# Reshaping a nanobody against MJ0540

The target is the uncharacterized protein MJ0540 from Methanocaldococcus jannaschii.

Target sequence: MEEIIDVKNPKEVIEYLNNIDVDEYVEIYFGRVHVEGRLMHYNDGLIRLVHEKYGIIEVEIEKILDDLLELVHSNGEKRVVLRFY

Starting nanobody, numbered sequentially rather than by an antibody scheme: DVQLVESGGGLVQPGGSLRLSCAASGFTFSLYVMGWFRQAPGKEREFIGAISKSGHTKYYAVSEKGRFTISRDNSKNTLYLQMNSLRPEDTAVYYCAATLDADDIPGAEGWEYWGQGTLVTVSS

Computed backbone of the complex, before any changes:
């Protein structure tokens, strides 16, 4: 089941991330960068993901808010796509 | 000419800390993804971590388990590796590397420039 949400206020991504459970899958597109992985940890603007190929990926979300394009959150029951403009 | 010069290596006791630096010249540092690798005697070169052009995205090999922190200062054209809780298994020559590949961070096969390395020895 997929839901697409158009996000006008980038700070809403911060609150959304606070509600994602550990091990759920996250993909983040910002600028020319694509990162993805299972959530390890999220605390106040710093997200840490683990990916089979790329290892542990840390992103300072608060520092890249102006470059955000899309965030995808998925688990076994849902897929949520946040789009930024 | 592009040059990457590592420094800060040396002899350190197990459990100790060490900060490596990589001074870059000959290219526009802020446009490059930077990375750290190491090679122990008789082993293949091993990826440690990478950092995006802006410094806001960092990649670490899972084997490091949070002991290492990569950072950069674009105003000083310098890459850093802070290593904590060092173990004898961390003994290796440490190399910095650079790539212009904007599509893959880290682009494991696409590292264009390499330093000559700095030796880190962890021994009691």

Every structure and every change in binding described here is a prediction, not a measurement.

## CDR2 and the target's glutamates

The first mutant carries K58R. Binder Lys58, in CDR2, makes a backbone-to-backbone hydrogen bond with target Glu58. The mutation is predicted to strengthen binding, and this mutant becomes the parent, the design on which further mutations are made. Arg58 keeps the backbone bond, forms salt bridges with target Glu58 and Glu60, and rests against the latter. Its broad guanidinium group probably spans these carboxylates better than lysine's amine can.

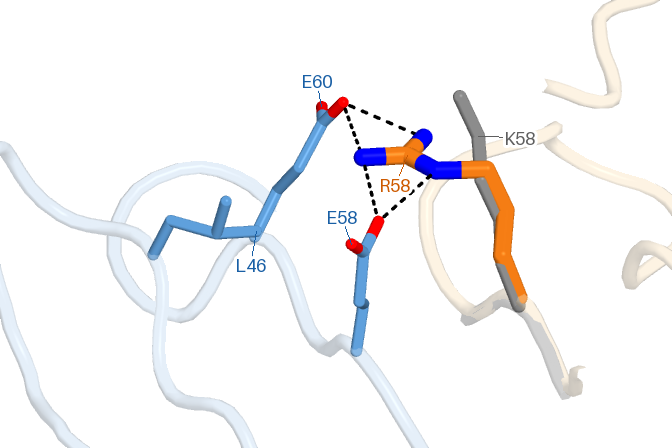
K58R is shown with the old side chain in gray, the new one in orange, and target Leu46, Glu58 and Glu60 in blue. Throughout, dashed lines are the polar contacts of just the one model drawn; the text goes by what most predictions agree on, which may be fewer bonds.

Next, H56N is paired with D103Y. Binder His56 hydrogen-bonds to target Glu60, both between backbones and through a side chain, and lies against target Lys63; Asp103, in CDR3, has no steady contact. The pair is predicted to be tolerated, without gain, so the parent stays. Asn56 keeps only the backbone bond to Glu60 and touches target Lys63 and Ile64, while Tyr103 grazes target Tyr54. Small gains and losses may cancel.

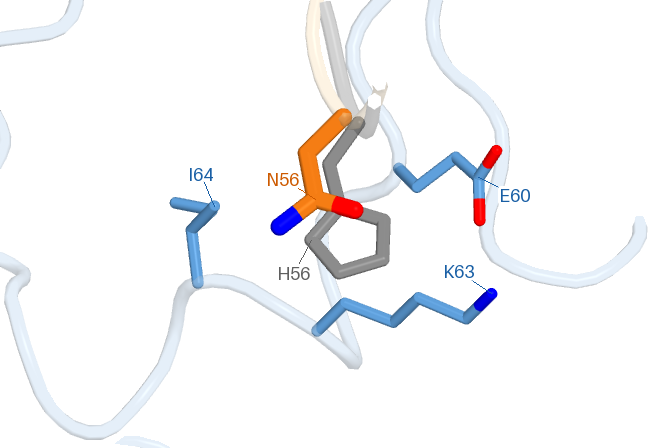
H56N is shown beside target Glu60, Lys63 and Ile64.

Another mutant combines R58K with G110A. Binder Arg58 bridges the target glutamates, whereas Gly110, in CDR3, has no lasting contact. The modelled interface deteriorates, and both mutations are dropped. Lys58 retains only the backbone bond, and Ala110 finds no partner. Losing the salt bridges is the likely cause, even though binder Asp103 and Ile105 pick up contacts with target Tyr54.

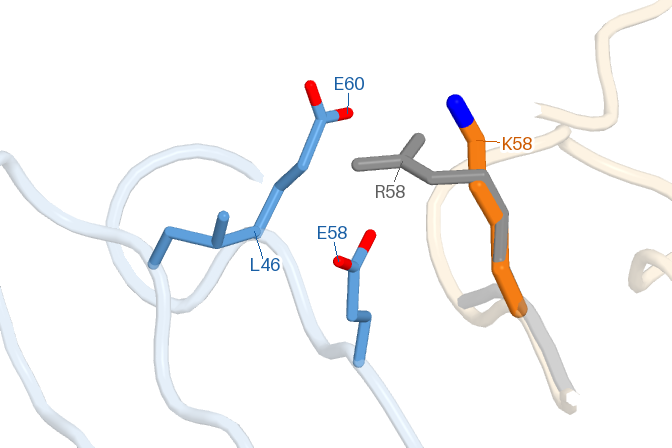
R58K appears with target Leu46, Glu58 and Glu60.

## CDR2 along the target's strands and helix

T57L and Y59D alter the residues flanking binder Arg58. Thr57 only brushes target Phe30, Val35, Ile57, Glu58 and Val59, while Tyr59 leans on target Ile57. Predicted binding is essentially unchanged, and the parent is kept. Leu57 settles against target Val35, and binder Pro106 gains contact with target Val35 and Ile57, but Asp59 merely skims the surface. Better nonpolar packing may offset the loss of the aromatic ring, though the effects cannot be separated.

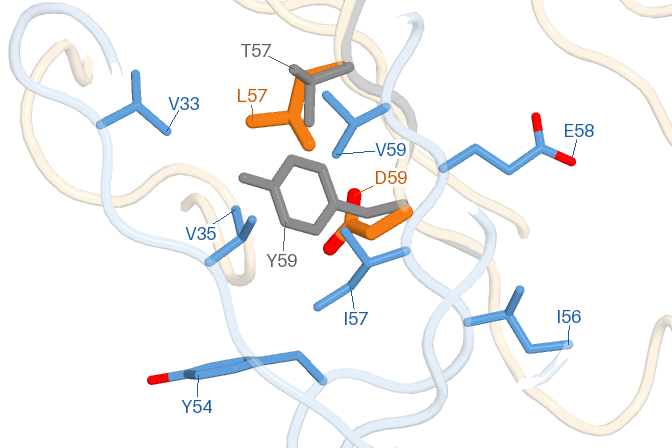
T57L and Y59D are drawn among target residues including Val35, Tyr54, Ile56 and Ile57.

H56K replaces the binder histidine that bonds to target Glu60 and touches target Lys63. This mutant is expected to be a far weaker binder and is discarded. It cannot be placed reliably on the target, so its contacts offer no explanation. One possibility is that a full positive charge is poorly suited to a spot beside target Lys63.

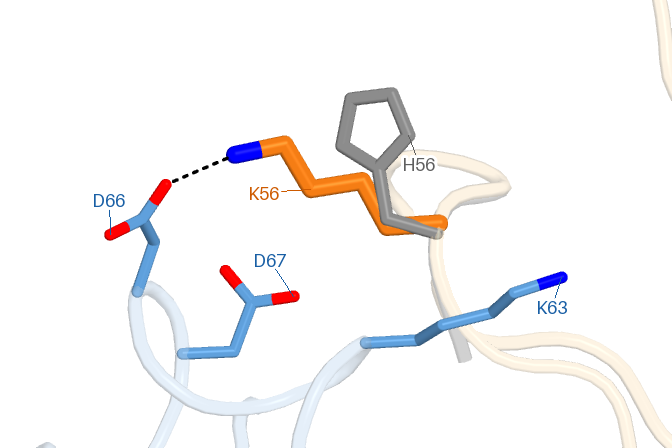
H56K is shown with target Lys63, Asp66 and Asp67, with the old binder laid onto the new pose.

T57V acts on binder Thr57, which sits loosely over a mostly nonpolar patch of the target's strands. The change is computed to be favorable and joins K58R in the parent. Val57 nestles against target Phe30 and Val59. Valine has nearly the shape of threonine, with a methyl in place of the hydroxyl, so it probably suits this greasy patch without needing more room.

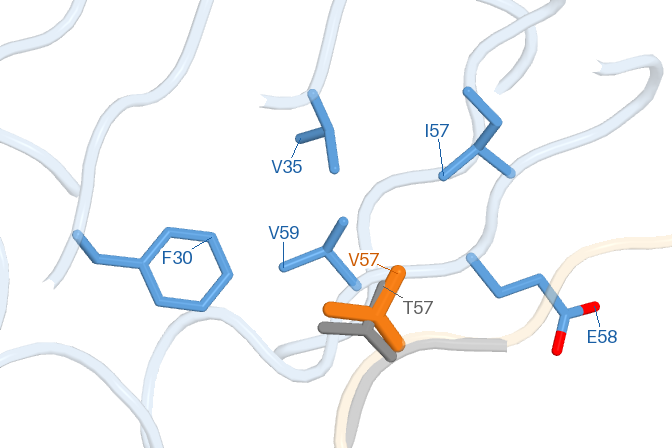
T57V is seen with target Phe30, Val35, Ile57, Glu58 and Val59.

K53R and H56G come together in CDR2. Binder Lys53 has no steady contact, while His56 bonds to target Glu60 and lies against the helical target residues Lys63 and Ile64. The combination is predicted to weaken binding and is not kept. Arg53 does not engage the target, and Gly56 preserves only the backbone bond. The missing helix contacts are a plausible cause, although an effect of Arg53 cannot be excluded.

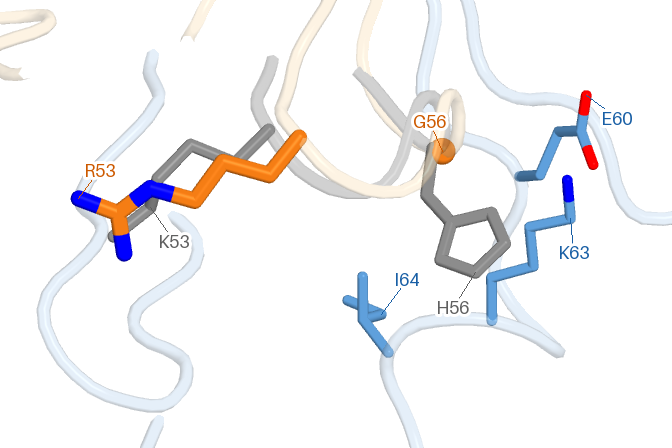
H56G and K53R are shown with target Glu60, Lys63 and Ile64.

## The CDR2 and CDR3 loops

S54N in CDR2 and A108P in CDR3 both replace binder residues with no stable target contact. The modelled interface improves, and both mutations pass into the parent. Neither new residue engages the target, so their own contacts do not explain the gain, but binder Asp103 acquires a hydrogen bond to target Tyr54. Proline restricts the backbone and might help position CDR3, yet the credit cannot be assigned to either mutation alone.

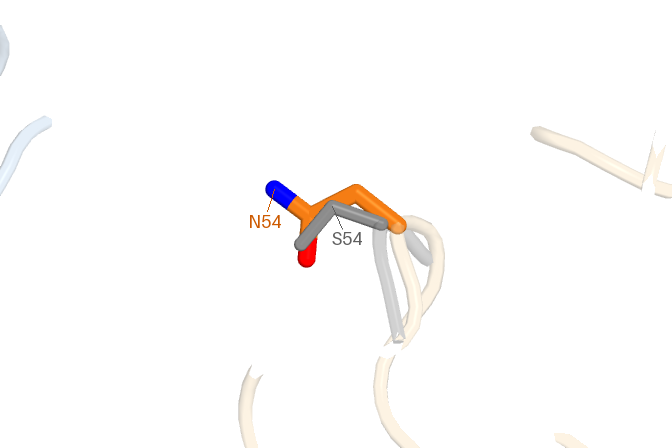
S54N is shown with no target residue near enough to draw.

The next mutant has H56Y and R58K. In the parent, His56 makes its backbone bond to target Glu60 and touches target Lys63 and Ile64, while Arg58 pairs with the target glutamates. The result is computed to be neutral, and the parent stands. Tyr56 reproduces the histidine's contacts, and Lys58 again lacks the salt bridges. Since the earlier predictions prefer arginine, the larger ring at position 56 may compensate, though it reaches no new partner.

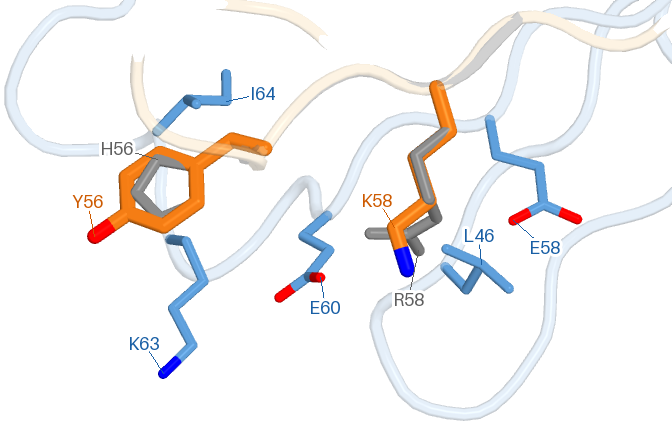
H56Y and R58K appear with target Leu46, Glu58, Glu60, Lys63 and Ile64.

H56G, now on its own, removes the binder ring that lies against target Lys63 and Ile64. It is predicted to be slightly damaging, so His56 stays. Gly56 holds the backbone bond to target Glu60 but loses the helix packing. Binder Asp103 and Pro106 lose contacts with the target's Lys53–Tyr54 loop, and the binder's own Lys53 approaches the like-charged target Arg32. New hydrogen bonds from binder Asn54 to target Lys63 may soften the cost.

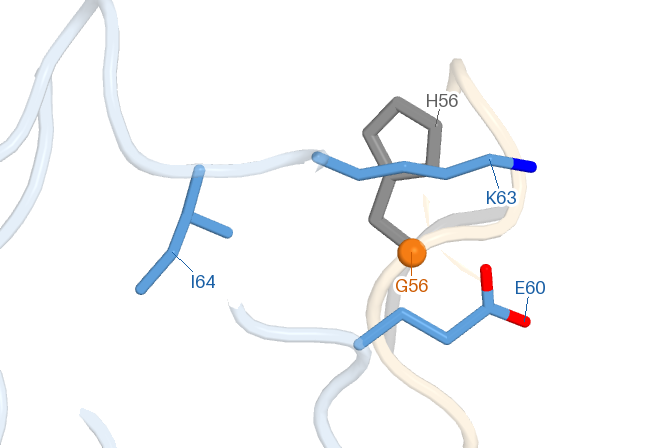
H56G is drawn next to target Glu60, Lys63 and Ile64.

## CDR3 and the target loop around Tyr54

H56Y is now combined with D103G. Binder His56 rests on the target helix, and Asp103 makes a backbone hydrogen bond to target Lys53 as well as a hydrogen bond to target Tyr54. This mutant is expected to be a weaker binder and is set aside. Tyr56 keeps the histidine's contacts and also presses on target Glu60, but Gly103 scarcely reaches Tyr54. Binder Tyr59 and Ile105 leave that tyrosine as Pro106 moves onto it, and Arg58 loses its packing against Glu60. Loosening around the target loop seems a likely cause, although D103G is not tested alone.

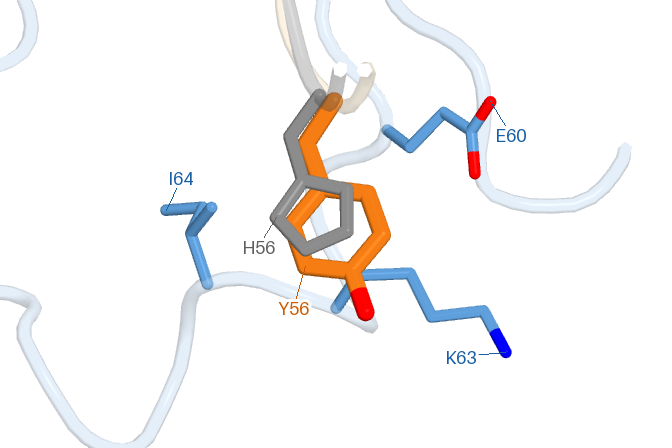
H56Y is shown alongside target Glu60, Lys63 and Ile64.

I105Y puts an aromatic ring in place of binder Ile105, which sits against target Tyr54. The mutation is computed to be unfavorable, and the parent keeps isoleucine. Tyr105 still touches Tyr54 and hydrogen-bonds to its backbone, and binder Pro106 also gains contact there. However, binder Tyr59 loses its contact with Tyr54, and Asp103 loses its bonds to the target loop. The bulkier residue appears to disturb more than it adds.

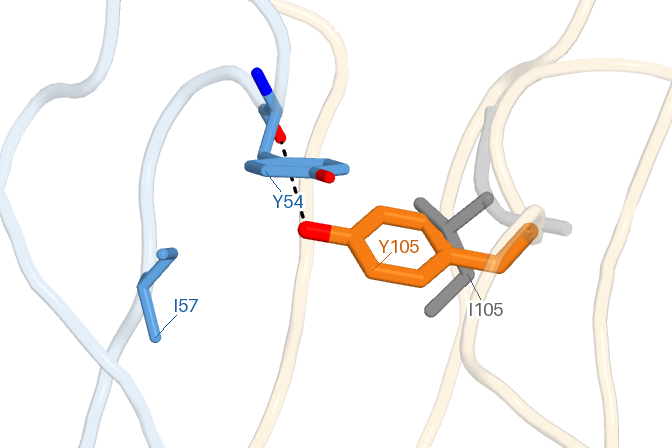
I105Y is pictured with target Tyr54 and Ile57.

D103K reverses the charge of the binder aspartate that bonds to target Lys53 and Tyr54. The modelled interface deteriorates, leaving the parent unchanged. Lys103 makes only a backbone hydrogen bond to Tyr54. Binder Asp104 gains a salt bridge with target Lys53, but Ile105 comes off Tyr54 and Pro106 shifts from Lys53 to Tyr54. As in the preceding two mutants, the rearranged CDR3 seems to fit this loop less well.

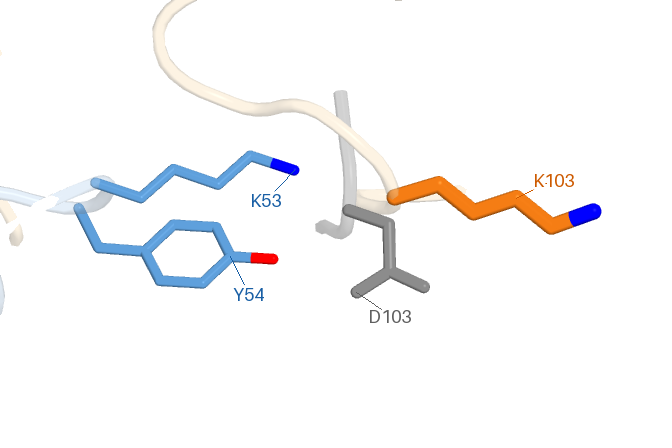
D103K is shown near target Lys53 and Tyr54.

## CDR2 at target Phe30 and Val59

V57H changes the binder valine that lies against target Phe30 and Val59. It is predicted to weaken binding greatly, and Val57 is retained. No dependable bound arrangement emerges, so the reason is uncertain. A larger, polar ring probably fits badly on this nonpolar patch and may disrupt the backbone bonds on either side.

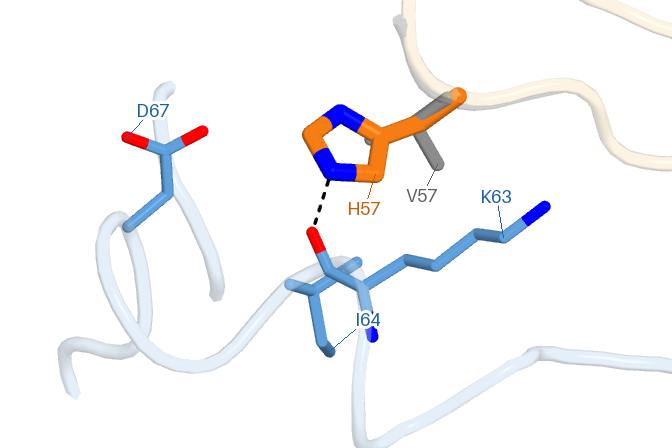
V57H is shown with target Lys63, Ile64 and Asp67, with the old binder superimposed on the new pose.

## The whole interface

The best design carries S54N, T57V, K58R and A108P. It is expected to be a far stronger binder than the starting nanobody, and its interface is modelled with confidence.

Final sequence: DVQLVESGGGLVQPGGSLRLSCAASGFTFSLYVMGWFRQAPGKEREFIGAISKNGHVRYYAVSEKGRFTISRDNSKNTLYLQMNSLRPEDTAVYYCAATLDADDIPGPEGWEYWGQGTLVTVSS

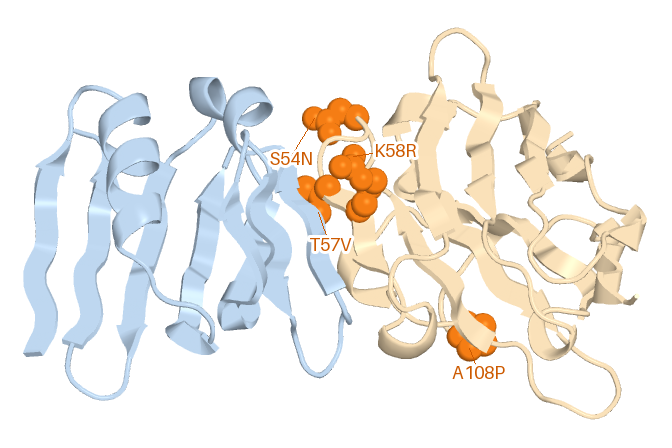
The final complex is shown with the target in pale blue, the binder in pale orange, and the side chains that differ from the start as orange spheres.

The predictions favor a binder whose backbone at positions 56, 58 and 60 pairs with the target strand at Glu60, Glu58 and Ile56. Along that stretch they prefer arginine at 58 to bridge the glutamates, a compact nonpolar valine at 57 against target Phe30 and Val59, and a side chain such as histidine at 56 to meet target Lys63 and Ile64. Asparagine and tyrosine also reach that helix, but are tested only alongside other mutations.

Further along, binder Tyr59, Asp103, Ile105 and Pro106 gather around target Lys53 and Tyr54, while binder Val62 rests on target Gly55. The binder's Asn54 and Pro108 are favored as a pair, perhaps through loop shape. The predictions argue most strongly against lysine at binder position 56 and histidine at 57, and mildly against glycine at 56. They also disfavor lysine at 103 and tyrosine at 105, which make new contacts but disturb the existing network around target Tyr54.